Reading a nanobody interface through its side chains

The target is a polymer-forming cytoskeletal protein from Rhizobiaceae, possibly a single domain of it: MDVLNGRIAGPFEVRNTVELGGQIESGATVRPGATFFIRGLVGGYLRVQKGARAVVRGIVDGDIEIEEGANVEIYGCVTGRIRDYSGCCRKSSDTA

The starting binder is a nanobody: EVQLVESGGGLVQAGGSLRLSCVASGITLGSGLLAWYRQPPGNERDWVATIRGSKTKYADSVKGRFTVSRDNAKNTLYLQMNSLEPEDTATYYCWDSYDNIWGQGTLVTVSS

The predicted pose of the binder on its target:
């Protein structure tokens, strides 16, 4: 598992298992087969592709797009819209 | 340089109230997103509240009970916690998203 604790300009492609403790400024995409654990902040957008997984315990400062066949759990903050095409996004209640 | 120090935690009975403080140095409160997180014993650190400018957001589990606010003159972020429940027991952390720095945490224990 790769751990990213710095500031990353983005856009960033997640191709393996990654934990973000830091910040991505200009968007991230989670590729098929990858898993993205977000404790820090993803700015711009978060796109979760078919066969990818994301767990949001930090902040997405932007929109989330969840493709059909993706798995997303949201415990944290999303400031934008959640466009869920997967039908299986799990989130605690939010105040959007 | 940039430093966040939380205080105000302690033991409180269910239904009680606490006010947490997070004193920031080396950062201007109006320049970035600040957040409160909490880590219950044996669990993941989870988002609680954010403030950026005048906009605030809250986790659903605390909405209506917790209020985040700030005092720009003191560079201090506050978390007012009312109607506390045992499940609010956690170490509470202040987080500066821009600099990716955490405070050391302040423990809140809510007894039934």
């Amino acid at each position: 598992m790769d751990v990213l604790n710095g500031r990353i300009a983005g856009p960033f492609e997640v191709r393996n298992t990654v934990e973000l403790g830091g910040q991505i400024e200009s968007g991230a995409t989670v590729r098929p087969g990858a898993t993205f654990f977000i404790r820090g902040l993803v700015g711009g957008y978060l796109r979760v592709q078919k066969g990818a997984r994301a767990v949001v315990r930090g902040i997405v400062d932007g929109d989330i797009e969840i493709e059909e066949g993706a798995n997303v759990e949201i415990y944290g903050c999303v400031t934008g819209r959640i466009r869920d095409y997967s039908g299986c996004c799990r989130k605690s209640s939010d105040t959007a | 340089e940039v430093q966040l120090v939380e205080s105000g935690g302690g033991l409180v009975q269910a239904g009680g109230s606490l006010r947490l403080s997070c004193v920031a140095s080396g950062i201007t409160l109006g320049s970035g997103l600040l957040a409160w997180y909490r880590q219950p014993p044996g669990n993941e650190r989870d988002w609680v509240a954010t403030i950026r400018g005048s906009k605030t957001k809250y986790a659903d589990s605390v909405k209506g009970r917790f209020t985040v606010s700030r005092d720009n003159a003191k560079n201090t972020l506050y978390l007012q916690m009312n109607s506390l429940e045992p499940e609010d027991t956690a170490t509470y952390y202040c987080w500066d998203s821009y600099d990716n720095i955490w405070g050391q945490g302040t423990l809140v224990t809510v007894s039934s």

Numbering runs sequentially along each chain, with no antibody scheme. All structures and binding outcomes here are computed predictions, not measurements.

The target site is mostly loops, with strands supplying E19, L41, I59 and D61. Initially, binder L33, W47, T50 and W95 gather around target I59. In CDR2, binder R52 pairs with target D61, and binder K57 rests against target C77 and T79. CDR3 makes hydrogen bonds with target N5, R7 and Q23, while the framework pairs with target R39 and R57. Each trial modifies the best design so far, called the baseline.

Trial 1 makes the changes T50F+S97F+N100D, and the prediction is a large setback. Originally, binder T50 touches target I59, the S97 backbone bonds to target Q23, and N100 bonds to the backbone of target N5. The variant has no reliable placement on the target. Two new rings may crowd the interface, but no single change can be blamed.

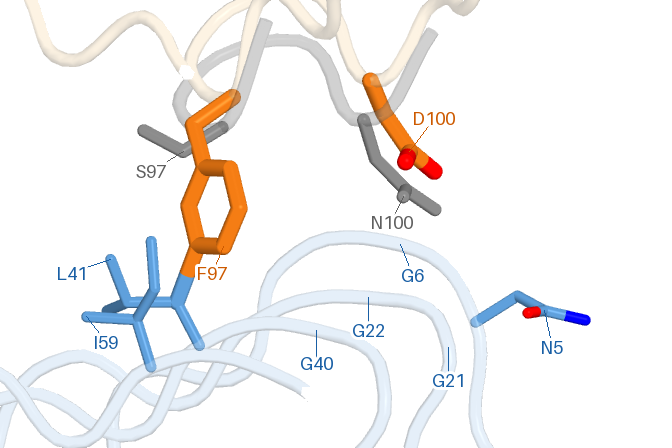
S97F and N100D near target N5, G22 and L41, with old side chains gray, new ones orange and target residues blue. Only one of the repeated predictions is pictured each time, with dashes for its possible hydrogen bonds; the text goes by what most predictions agree on, which may be fewer bonds.

Trial 2 is Y58T, and its modelled consequence for complex formation is essentially nil. Neither tyrosine nor threonine at this CDR2 position keeps a steady contact with the target, which probably explains the indifference. The baseline stays.

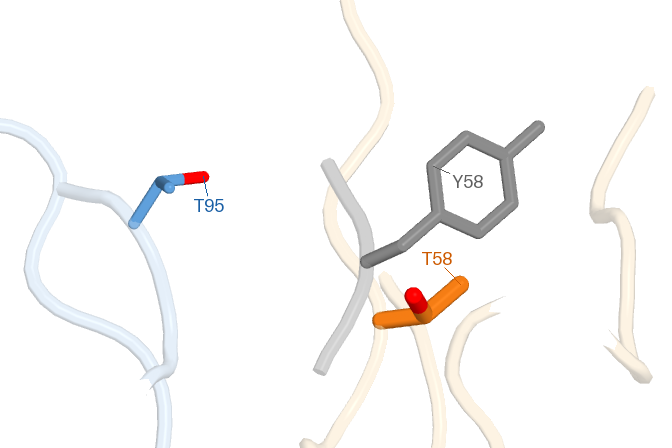
Y58T with target T95.

In trial 3, K57N is predicted to be neutral for binding. The shorter asparagine keeps lysine's contact with target C77 but loses target T79. Neither the positive charge nor that extra reach seems essential, and K57 remains for now.

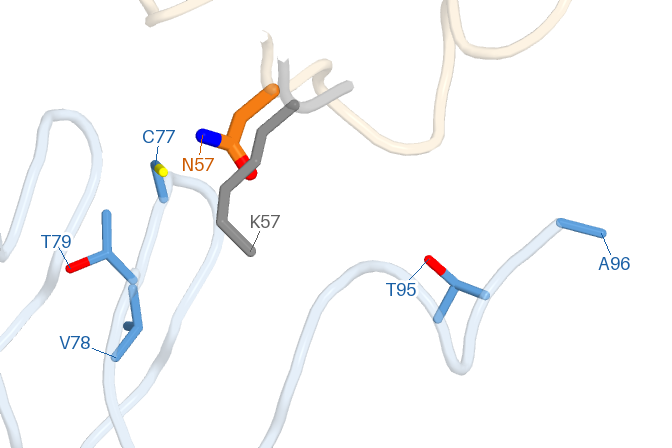
K57N beside target C77, V78 and T79.

Trial 4, A35V+N100T, comes out as a neutral change in the prediction and is set aside. Valine in CDR1 turns a glancing contact with target I59 into a fuller one. Threonine gives up the bond to target N5 and only grazes target R7 and Q23. Elsewhere, binder E44 gains a salt bridge to target R57, while binder W95 and S97 lose contacts with target G40 and Q23, respectively. Gains and losses may cancel.

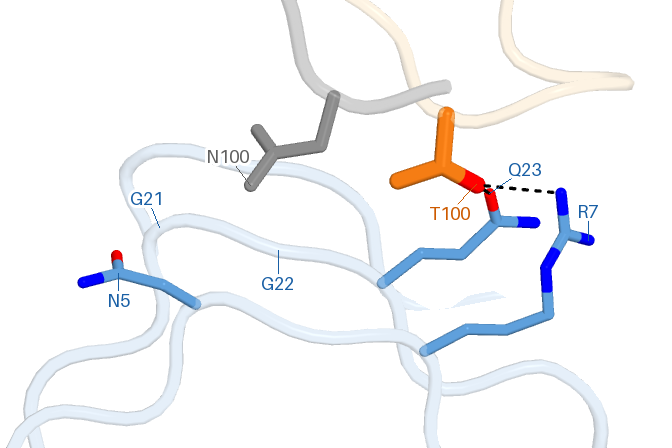
N100T among target N5, R7, G22 and Q23.

Trial 5 brings Y58F+D99E, with no appreciable difference in predicted binding. Binder position 58 still has no lasting partner, and glutamate, like aspartate, only skims target R7. Binder T50 picks up target C77 and binder W95 loses target G40. Both changes are chemically conservative, and neither is kept.

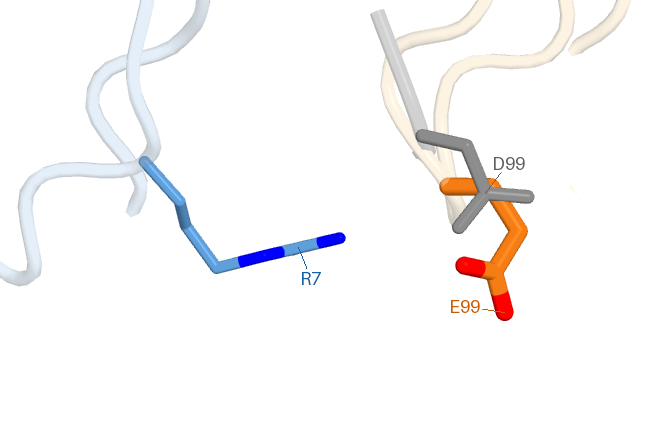
D99E with target R7.

Applied in trial 6, L33G+R52E is predicted to be severely detrimental. Glycine removes the leucine side chain that lies against target I59, and glutamate puts a negative charge where arginine paired with the acidic target D61. No credible complex emerges. Lost hydrophobic contact and charge repulsion are both plausible causes, and this trial cannot separate them.

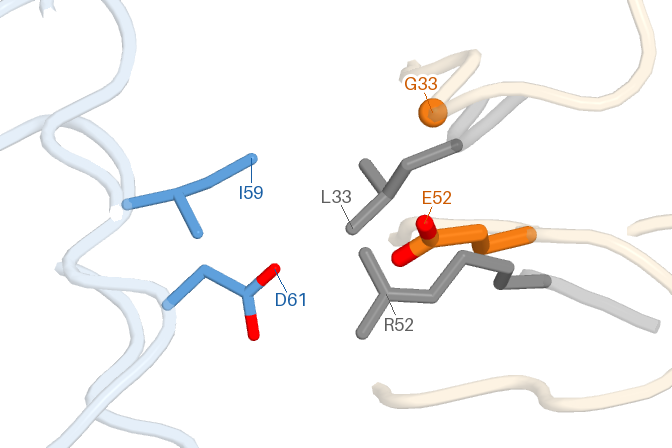
R52E and L33G near target I59 and D61.

For trial 7, K57A+Y58N, the computed result is neutral. Alanine retains only a trace of lysine's contact with target C77, asparagine at 58 finds no steady partner, and binder E44 loses its salt bridge to target R39. The original lysine again looks dispensable. The starting design remains the baseline.

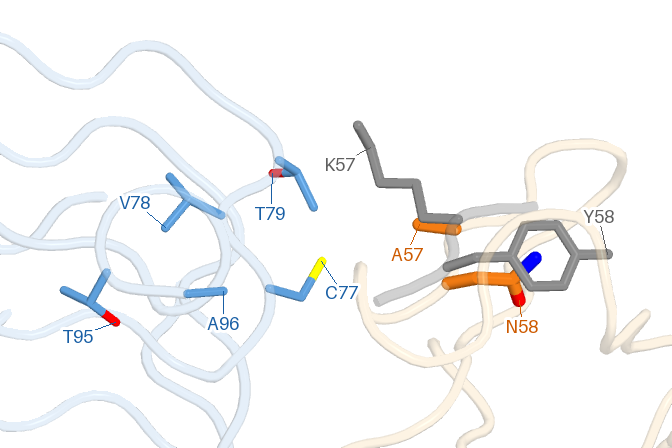
K57A and Y58N with target C77, V78, T79 and T95.

Trial 8 is N100F, and it yields a predicted gain in complex formation. The hydrogen bond to the backbone of target N5 gives way to a ring lying against target G6, R7, G22 and Q23. Binder L33 also reaches target D61. Glycines leave the backbone exposed, so a flat ring can probably cover surface that asparagine and the earlier threonine cannot. F100 joins the baseline.

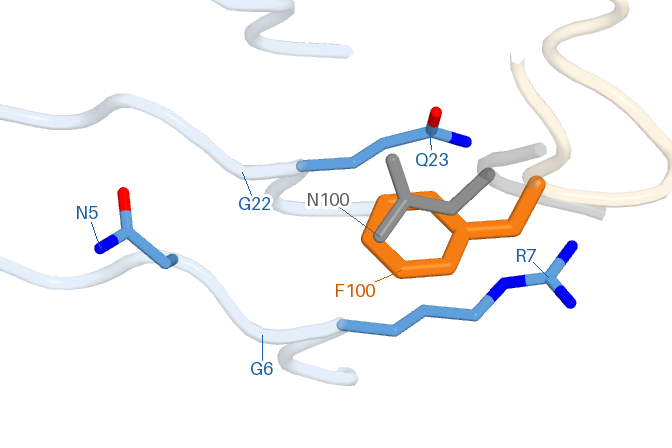
N100F among target N5, G6, R7, G22 and Q23, with the old binder superimposed on the new pose.

In trial 9, T50I+D99L is predicted to be strongly detrimental to binding. Binder position 50 shifts its contact from target I59 to C77, and leucine at 99 stays as marginal to target R7 as aspartate. Binder Y37 loses its hydrogen bonds to the backbone of target R39 and G40. The larger isoleucine may unseat the framework, though either change could contribute. Both are dropped.

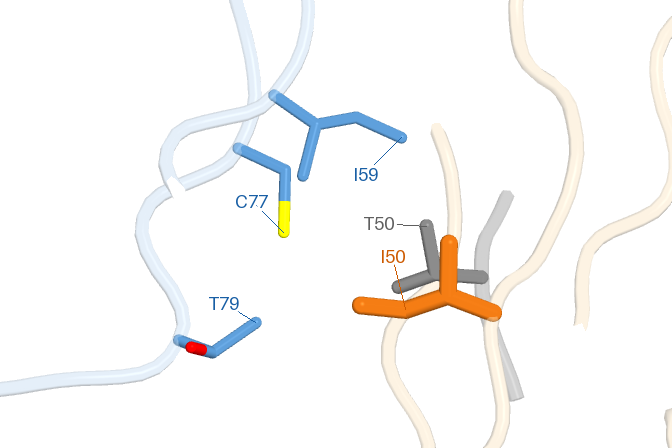
T50I near target I59, C77 and T79.

Trial 10, L33P+K57R+S97R, amounts to a large predicted setback. In the baseline, binder L33 meets target I59 and D61, K57 lies along target C77, V78 and T79, and the S97 backbone bonds to target Q23. The variant finds no convincing position. Proline might distort CDR1, or the arginines might fit poorly, and the causes stay entangled.

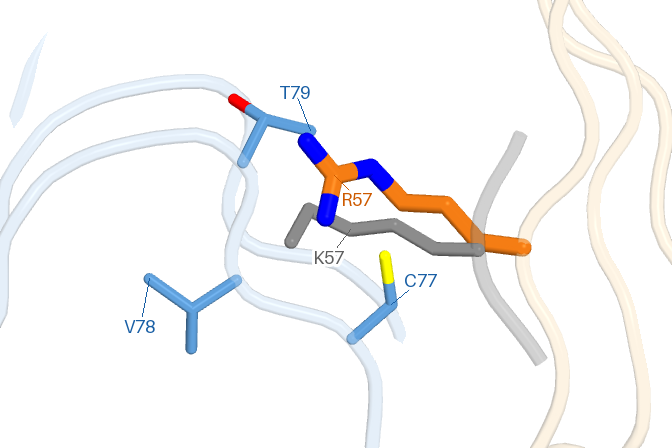
K57R beside target C77, V78 and T79.

Trial 11 is Y98F, which makes no real difference to modelled complex formation. Both residues bond to target R7 through the binder backbone, so the tyrosine hydroxyl appears to add little. The baseline keeps Y98.

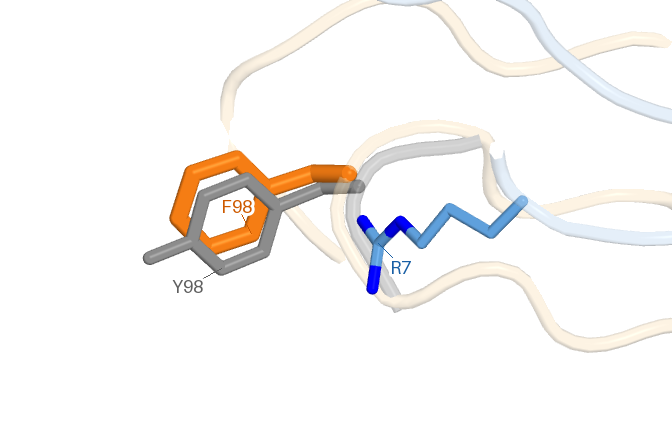
Y98F with target R7.

Applied in trial 12, K57Q is predicted to be beneficial. Glutamine keeps the contact with target C77, loses target T79 and forms a hydrogen bond to the backbone of target V78. Binder T50 meanwhile parts from target I59. An uncharged amide with more reach than the earlier asparagine may suit this loop, although the contacts leave the cause uncertain. Q57 is carried forward.

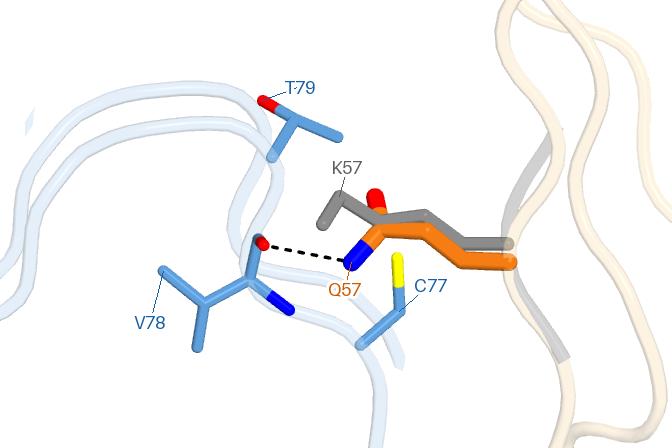
K57Q beside target C77, V78 and T79.

Trial 13 takes D99L alone, and the prediction is a setback. Either side chain only brushes target R7, while target I59 gains binder T50 and loses binder W95. These contacts do not explain the result; an exposed hydrophobic side chain may simply be unfavorable here. The drop is smaller than in trial 9, hinting that T50I adds its own cost, though the baselines differ. D99 stays.

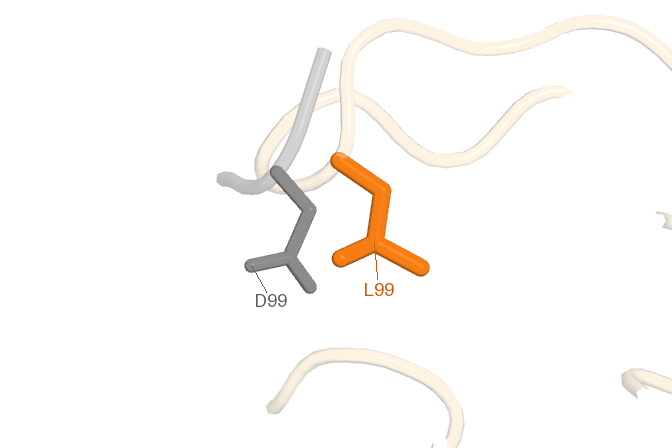
D99L, with no target residue close enough to be drawn.

Trial 14 combines Q57K+S97R, and the consequence is a loss in predicted binding. Lysine keeps both the contact with target C77 and the bond to target V78, so that bond alone cannot explain glutamine's advantage. Arginine retains the backbone bond to target Q23, touches target L41 and pairs with target D61. Binder T50 regains target I59, but binder Y37 loses its bond to target R39. Since the pair undoes an earlier gain, S97R cannot be judged separately. The baseline is unchanged.

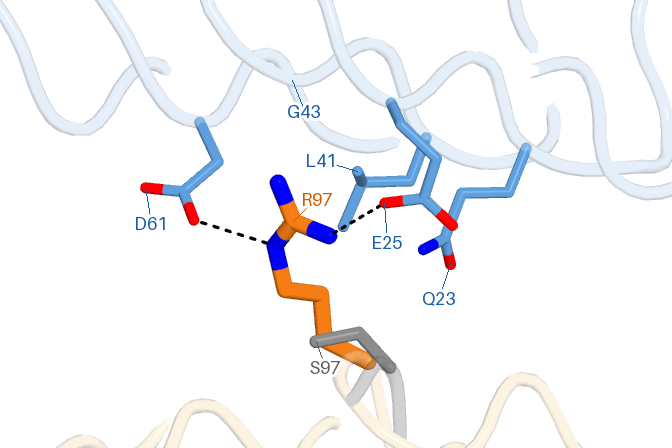
S97R near target Q23, L41 and D61.

In trial 15, R52W+Y98K is predicted to be beneficial for binding. Tryptophan trades the salt bridge with target D61 for contact with target T79, and lysine preserves the backbone bond to target R7. Binder W47 loses target G58, and binder W95 loses target L41 and I59. The broad indole may suit the loop around target T79, but neither change is tested alone. The salt bridge is evidently optional in this design, and both changes enter the baseline.

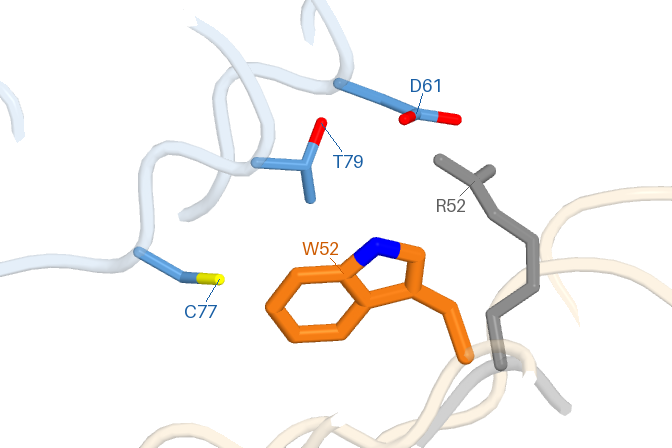
R52W near target D61, C77 and T79.

Trial 16, Q57S+S97T+D99H, gives a predicted improvement. Serine stays against target C77 without the bond to target V78. Threonine keeps the backbone bond to target Q23 and adds contact with target L41, plausibly through its extra methyl group. Histidine remains at the fringe of target R7. Binder W95 now meets target G40 and L41, and binder Y37 rests against target R39. The credit belongs to the group, and all three are kept.

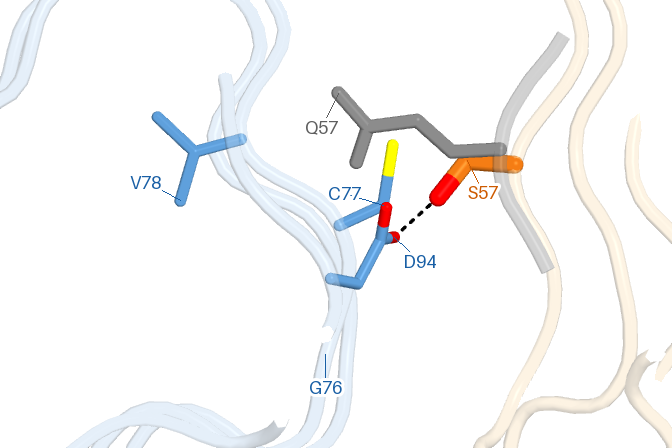
Q57S with target G76, C77, V78 and D94.

This design is the best overall, with a confidently modelled interface and far better predicted binding than the start. It carries R52W+K57S+S97T+Y98K+D99H+N100F: EVQLVESGGGLVQAGGSLRLSCVASGITLGSGLLAWYRQPPGNERDWVATIWGSKTSYADSVKGRFTVSRDNAKNTLYLQMNSLEPEDTATYYCWDTKHFIWGQGTLVTVSS

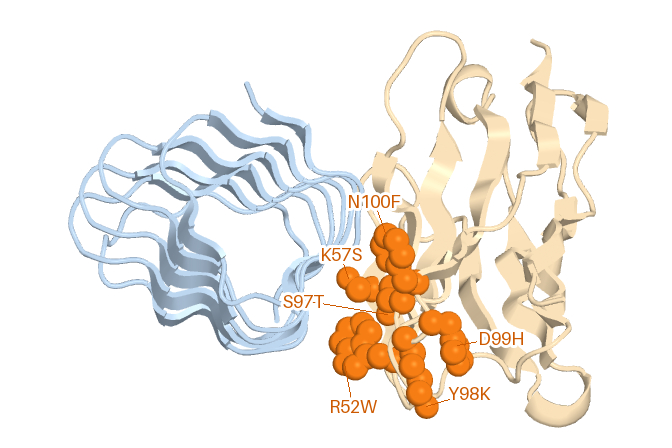
The whole final complex, with the target pale blue, the binder pale orange and the side chains that differ from the start as orange spheres.

The predictions favor a binder that covers the target's loops while holding on to its hydrophobic strand residues. The clearest preference is an aromatic ring at binder position 100, over target G6, R7, G22 and Q23. Binder L33, W47 and W95 supply hydrophobic surface around target L41 and I59. Near target C77 and T79, the favored arrangement is threonine at 50, tryptophan at 52 and an uncharged polar residue at 57, glutamine or serine, although tryptophan and serine are supported only in combinations.

Binder positions 97 and 98 hold target Q23 and R7 through backbone bonds, with compact threonine fitting at 97 and varied side chains tolerated at 98. In the framework, binder Y37 bonds to the backbone of target R39 and G40, binder E44 and D46 pair with target R39, and binder K63 pairs with target D94. Binder position 58 is permissive.

The predictions argue against leucine at binder position 99 and against losing the Y37 bonds, which accompanies two setbacks. They also suggest caution with glycine or proline at 33, larger hydrophobic residues at 50, glutamate at 52, and phenylalanine or arginine at 97, though each of these appears only alongside other changes.